Nanobody edits against a Bacteroidota TonB C-terminal domain-containing protein

The target is a TonB C-terminal domain-containing protein from Bacteroidota.

Target sequence, possibly a single domain of the protein: MNPDLPVVMVVARDGSRSMFAAAEHSYLREEISKGIPFPDFARICHLEGVVNVRISTDCDGQVTVSDSTGSHPGLLGYVTDCLNSMVLRAEDSKSRDYKLMLKFTMY

Starting nanobody (VHH), numbered sequentially along the chain: DVQLQESGGGLVQAGGSLRLSCAASGSISDFLVMGWWRQAPGKEREFVARIYRGGDTYLADSVKGRFTISIDSAENTLALQMNRLKPEDTAVYYCFAYRSGVYWGQGTQVTVSS

Nothing here is measured: the structures are predictions, and every effect on binding is judged from a model's scoring of the interface.

Candidate 1 is Val102Phe, in the nanobody's CDR3, where the valine rests against target Phe41 and Ile44, both in a helix. Predicted affinity falls relative to the starting design. The phenylalanine keeps both partners and also reaches target Cys45, so lost contact does not explain the result. A rigid ring may be too bulky to sit comfortably here. The starting design remains the running best.

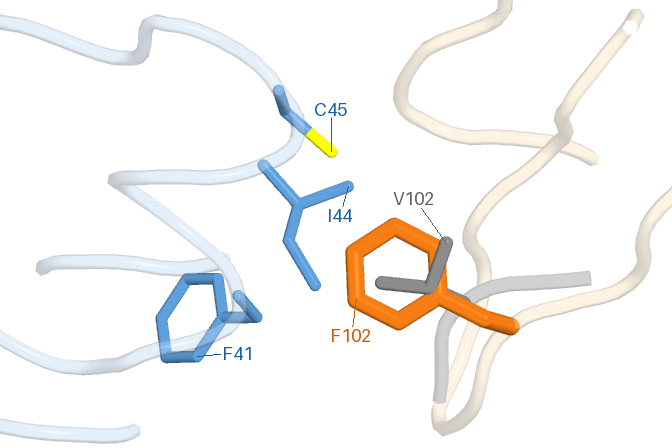
Val102Phe beside target Phe41, Ile44 and Cys45, with the old side chain in gray, the new one in orange and target residues in blue. Dashes in these pictures mark polar contacts in a single prediction; the text goes by what most predictions agree on, which may be fewer bonds.

Candidate 2 is Arg53Thr + Tyr58Trp, both in CDR2. Arg53 has no lasting contact with the target, while Tyr58 lies against the target loop residue His46. Predicted affinity is essentially unchanged. Thr53 also stays clear of the target, and Trp58 takes over the packing on His46, which suggests that one aromatic ring can stand in for another there. Neither edit is carried forward.

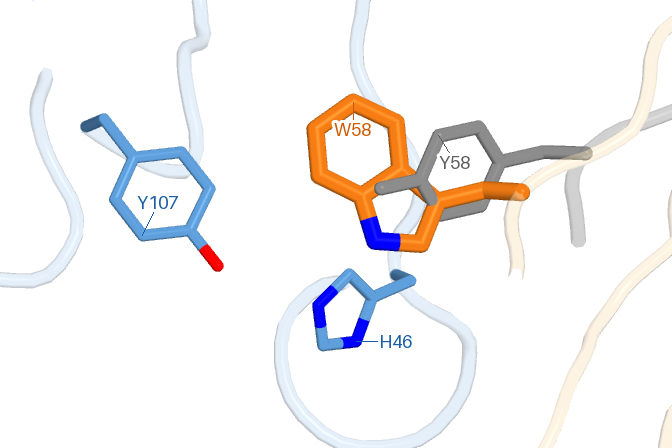
Tyr58Trp with target His46 and Tyr107.

Candidate 3 is Val33Asn + Tyr58Gln. Val33, in CDR1, packs against target Cys45 and Leu47, and Tyr58 covers target His46. The pair is computed to be strongly unfavorable. The model cannot place this nanobody on the target with confidence, so there are no new contacts to read. An amide is probably a poor match for the nonpolar neighbors of position 33, but the ring at 58 goes at the same time, and either change could be responsible.

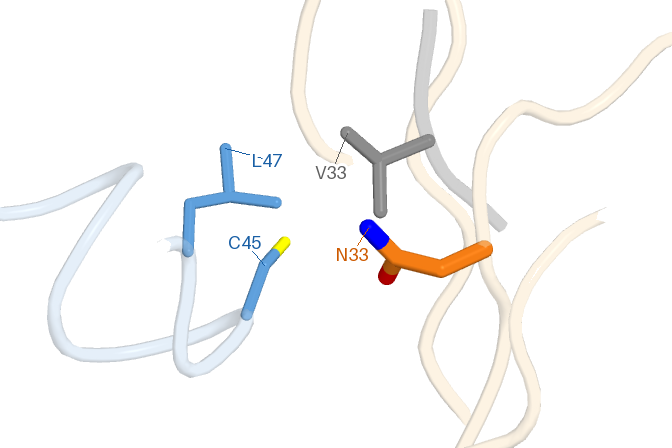
Val33Asn with target Cys45 and Leu47.

Candidate 4, Val33Phe + Phe96Met, alters two nanobody residues that touch target Cys45. Val33 also meets target Leu47, and Phe96 comes in from CDR3. The candidate is far inferior to the running best by the score, and no reliable binding mode emerges. Both replacements are hydrophobic, so nonpolar character alone seems insufficient around Cys45. The ring may crowd position 33, or flexible methionine may fail to replace the flat face of Phe96.

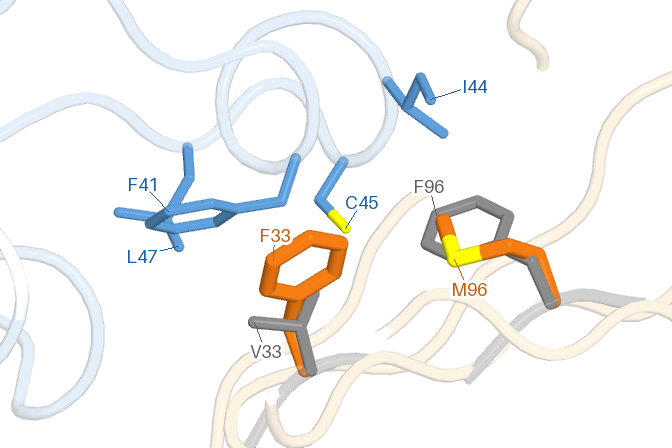
Val33Phe + Phe96Met, overlaid on the earlier design's pose, with target Phe41, Ile44, Cys45 and Leu47.

Candidate 5 is Leu32Pro + Arg50Tyr. Leu32 in CDR1 leans on target Pro73, and Arg50 in CDR2 forms a hydrogen bond to the backbone of target His46. Predicted affinity falls sharply, and the model settles on no trustworthy pose. Proline restricts the backbone and could reshape CDR1, while tyrosine lacks the reach and charge of arginine. Both are plausible causes, and this candidate does not separate them.

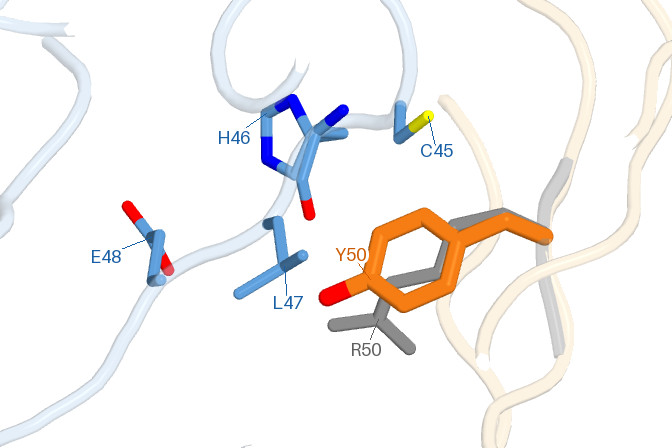
Arg50Tyr, superimposed on the earlier design's pose, with target Cys45, His46, Leu47 and Glu48.

Candidate 6 is Leu32Asp + Val102Leu. The old Leu32 touches target Pro73, and the old Val102 touches target Phe41 and Ile44. Together the edits are predicted to stabilize the complex. Asp32 only grazes target Gly74, and Leu102 packs against Ile44 without Phe41, so the contacts offer no clear reason for the gain. Leucine may fit against the helix more easily than a ring does, or a polar residue may suit position 32, but neither edit can be credited separately. Both are carried forward in the new running best.

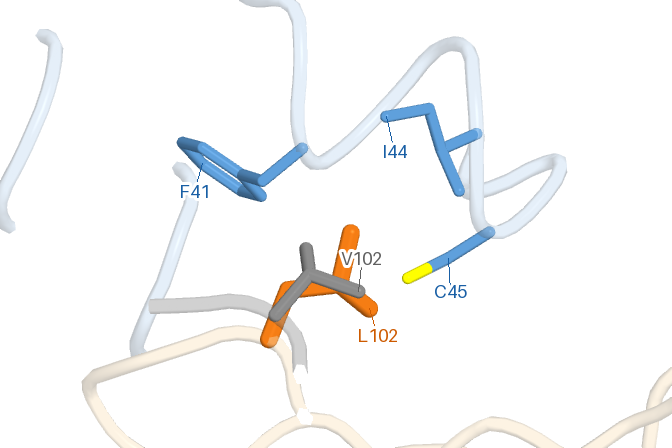
Val102Leu with target Phe41, Ile44 and Cys45.

Candidate 7, Arg50Gln + Tyr58Asn, changes two CDR2 residues that engage target His46, the arginine through a hydrogen bond to its backbone and the tyrosine through packing. The result is computed to be highly unfavorable, with no dependable placement of the nanobody. Both amides can form hydrogen bonds, but each is shorter than the side chain it replaces, and the positive charge and the ring are both gone. The hold on His46 probably suffers, through one edit or both.

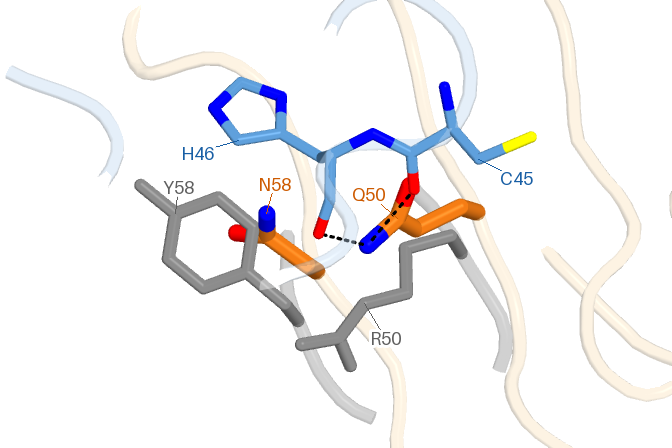
Arg50Gln + Tyr58Asn with target Cys45 and His46.

Candidate 8 is Tyr58His + Tyr98Phe. Tyr58 packs against target His46, and Tyr98 in CDR3 lies on target Phe41 and Cys45. Predicted affinity rises. His58 retains the packing and adds a hydrogen bond to His46, while Phe98 keeps its two partners and also touches target Gly74. Elsewhere on the nanobody, Asp32 now rests on target Pro73 and hydrogen bonds to the Gly74 backbone, and Val33 picks up contact with target Leu47.

Histidine supplies a ring and a polar partner in a single side chain, and removing the hydroxyl at 98 may let that ring settle into its nonpolar surroundings. The changes in CDR1 suggest that the whole nanobody seats more closely, though the share of each edit is unknown. This candidate becomes the running best, with both edits kept.

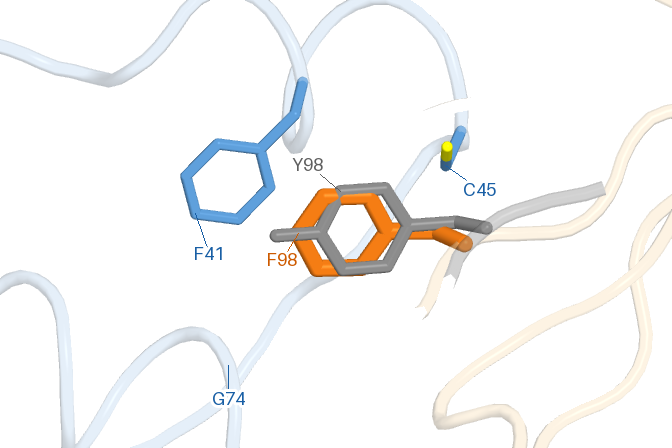
Tyr98Phe with target Phe41, Cys45 and Gly74.

Candidate 9 is the single edit Phe96Arg, at the CDR3 ring that packs against target Cys45. It is predicted to destabilize the complex severely, and the model finds no convincing pose. The likely cost is that of putting a charge into a nonpolar contact while taking away a flat packing surface. A need for the ring would also fit candidate 4, which has methionine here.

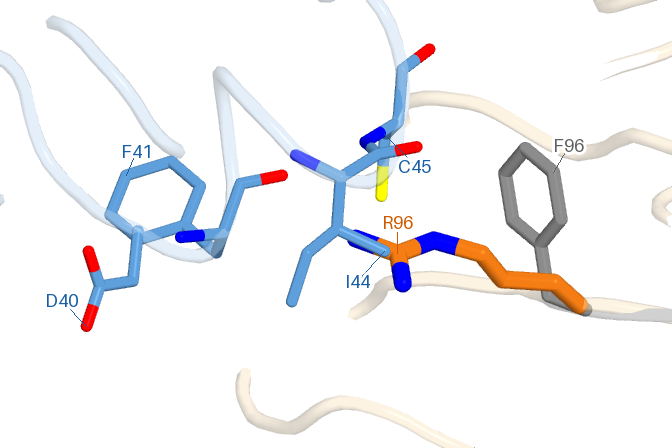
Phe96Arg, placed on the earlier design's pose, with target Asp40, Phe41, Ile44 and Cys45.

Candidate 10 is Arg50Val + His58Gln. Arg50 bonds to the backbone of target His46, and His58 both packs against that residue and hydrogen bonds to it. By the score, this candidate is much inferior to the running best. Val50 makes only glancing contact with target Cys45 and His46, and Gln58 keeps a hydrogen bond to His46 but no longer packs on it. Nanobody Asp32 also loses its hold on target Pro73 and Gly74, and nanobody Tyr52 loses its hydrogen bond to the backbone of target Glu48. Loosening the grip at His46 appears to unsettle the rest of the interface.

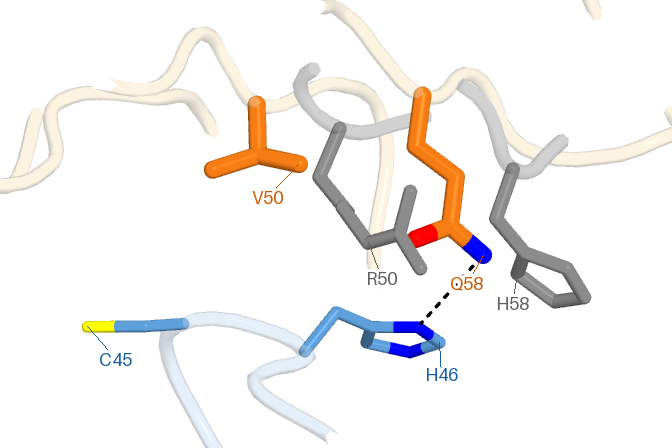
Arg50Val + His58Gln with target Cys45 and His46.

Candidate 11 is Tyr52His + Arg53His, in CDR2. Tyr52 packs against the target loop residues Leu47 and His72 and hydrogen bonds to the Glu48 backbone, while Arg53 just brushes target Pro73. Predicted affinity falls steeply. His52 still touches Leu47 and His72 but does not make the hydrogen bond, and His53 has no stable contact. The bond from nanobody Asp32 to target Gly74 disappears, as does the contact of nanobody Val33 with Leu47. Histidine is probably too short to reach the backbone as the tyrosine hydroxyl does, although the edit at 53 may contribute.

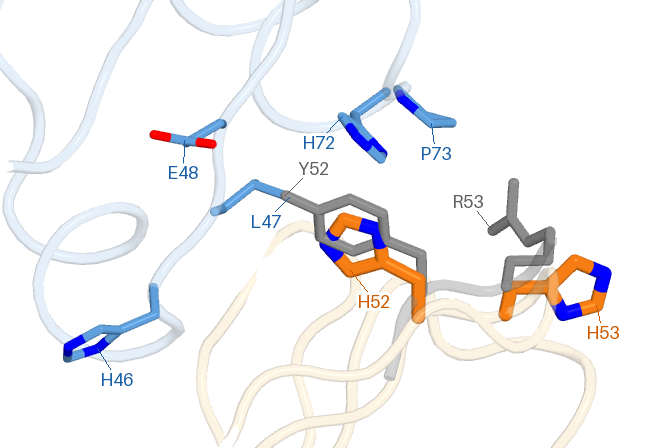
Tyr52His + Arg53His with target His46, Leu47, Glu48, His72 and Pro73.

Candidate 12 is Arg50Met + Phe98Leu. Arg50 provides its hydrogen bond to the backbone of target His46, and Phe98 covers target Phe41, Cys45 and Gly74. The edits are computed to be very unfavorable, and the nanobody's position becomes uncertain. Methionine keeps much of arginine's length but cannot donate a side-chain hydrogen bond, and leucine offers less surface than phenylalanine. With both changed, it remains open whether leucine alone would be tolerated at 98.

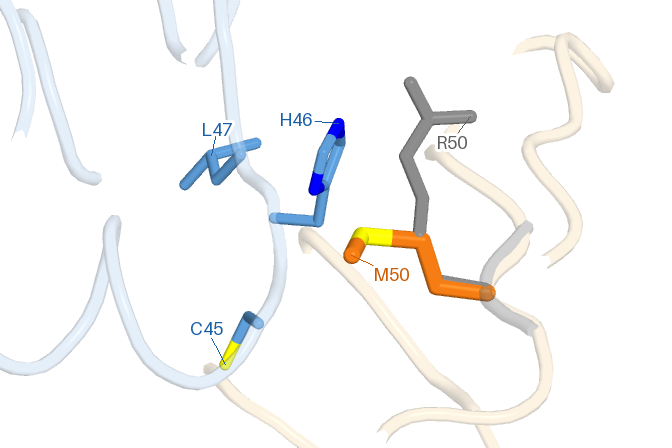
Arg50Met, overlaid on the earlier design's pose, with target Cys45, His46 and Leu47.

Candidate 13 is Arg50Glu alone, replacing the side chain that bonds to the backbone of target His46. Predicted affinity falls by a wide margin, and no credible pose is found. Here the loss belongs to position 50. Arginine is a good donor to a backbone carbonyl, whereas a charged glutamate cannot donate and would tend to repel that oxygen. The long, positively charged donor is missing in every replacement tried here, which may be their shared weakness.

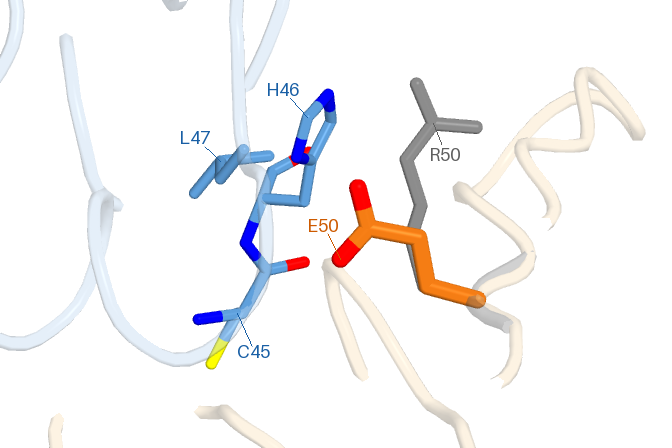
Arg50Glu, superimposed on the earlier design's pose, with target Cys45, His46 and Leu47.

Candidate 14 is Tyr52Glu, at the tyrosine that spans target Leu47 and His72 and bonds to the Glu48 backbone. This edit is predicted to destabilize the complex. Glu52 touches only Leu47, and nanobody Asp32 loses both its packing on target Pro73 and its bond to Gly74. The tyrosine seems to bridge the two target loops and so help keep CDR1 in position, which glutamate does not manage.

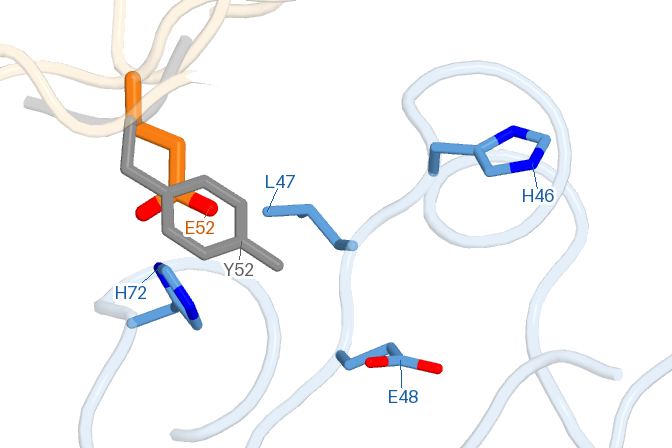
Tyr52Glu with target His46, Leu47, Glu48 and His72.

Candidate 15, Tyr52Met, replaces the same tyrosine, with its contacts to target Leu47, His72 and the Glu48 backbone. It is inferior to the running best by the score. Met52 retains only Leu47, and nanobody Asp32 again comes away from target Pro73 and Gly74. A new hydrogen bond from nanobody Arg50 to the backbone of target Cys45 does not make up the difference. Since a neutral side chain fares much as an acidic one does, the missing ring and hydroxyl are a likelier cause than charge. The contacts do not explain why candidate 11, which keeps the His72 packing, does worse than either.

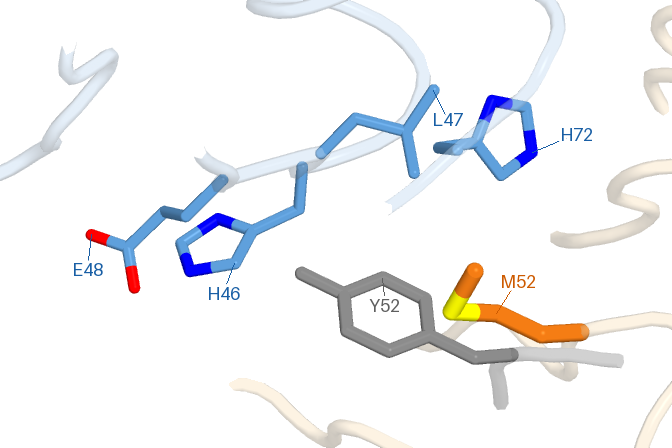
Tyr52Met with target His46, Leu47, Glu48 and His72.

Candidate 16 is Asp32Glu + Arg50Gln. Asp32 rests on target Pro73 and hydrogen bonds to the Gly74 backbone, and Arg50 bonds to the backbone of target His46. The combination is predicted to destabilize the complex greatly, leaving no well-defined pose. Given the history of position 50, the shorter, neutral glutamine is the main suspect, but this pair alone says little about glutamate at 32.

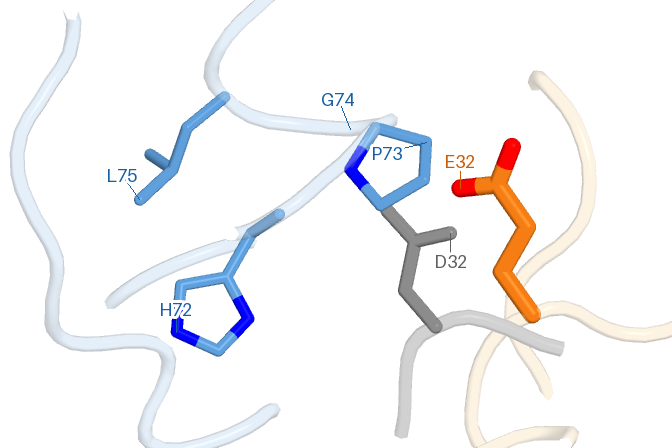
Asp32Glu with target His72, Pro73, Gly74 and Leu75.

Candidate 17 is Asp32Glu by itself, lengthening by one methylene the side chain that meets target Pro73 and the Gly74 backbone. Predicted affinity rises. Glu32 makes the same contacts as the aspartate, so any explanation is tentative: the added length may let the carboxylate reach the backbone with less strain. Because this candidate differs from the previous one only in keeping Arg50, the loss there can be assigned to Arg50Gln. Glu32 is carried forward.

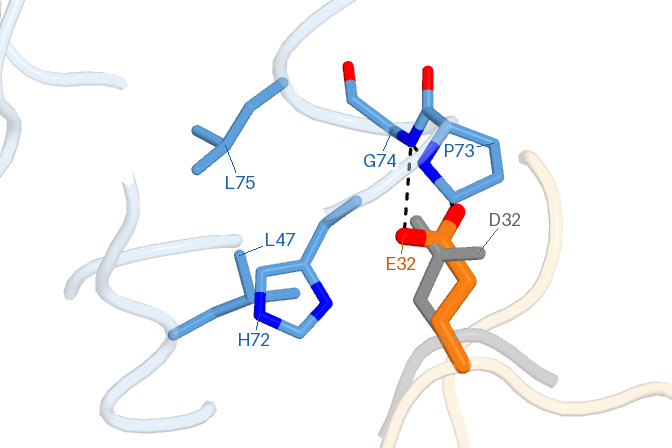
Asp32Glu with target Leu47, His72, Pro73, Gly74 and Leu75.

Candidate 17 is the best design overall, differing from the start by Leu32Glu + Tyr58His + Tyr98Phe + Val102Leu. It is far superior to the starting design by the score, although its predicted interface carries only moderate confidence.

Final nanobody sequence: DVQLQESGGGLVQAGGSLRLSCAASGSISDFEVMGWWRQAPGKEREFVARIYRGGDTHLADSVKGRFTISIDSAENTLALQMNRLKPEDTAVYYCFAFRSGLYWGQGTQVTVSS

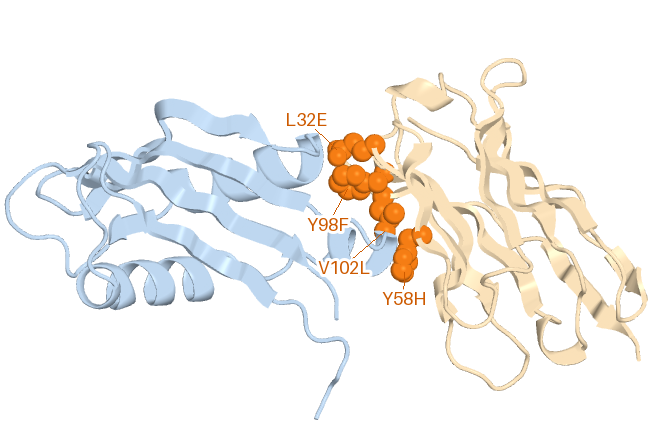
The whole final complex, with the target in pale blue, the nanobody in pale orange and the side chains that differ from the start as orange spheres.

On the nonpolar patch formed by target Phe41, Ile44, Cys45 and Leu47, the predictions favor hydrophobic side chains of the proper size: nanobody Val33, Phe96, Phe98 and Leu102. Arginine at 96 and phenylalanine at 102 are each unfavorable alone, and asparagine or phenylalanine at 33 is disfavored in the combinations tried. The nanobody framework also takes part, with Trp37 and Trp104 against target Ile44, Trp37 bonding to its backbone, and Phe47 against target His46. These three positions are never edited, so their tolerance is unknown.

At the target's loops and the adjoining Pro73 and Gly74, the predictions favor side chains that combine close packing with hydrogen bonds, mostly to backbone. Nanobody Arg50 reaches the backbone of target His46, and every candidate that replaces it is computed to be much worse. Tyr52 bridges target Leu47 and His72 while bonding to the Glu48 backbone, a role that histidine, glutamate and methionine do not reproduce. Position 58 appears to want a ring against His46, with histidine adding a hydrogen bond, and position 32 favors glutamate over aspartate at Pro73 and Gly74. The changes to avoid, by these predictions, are replacing Arg50 or Tyr52 and putting charge or ill-fitting bulk against the nonpolar patch.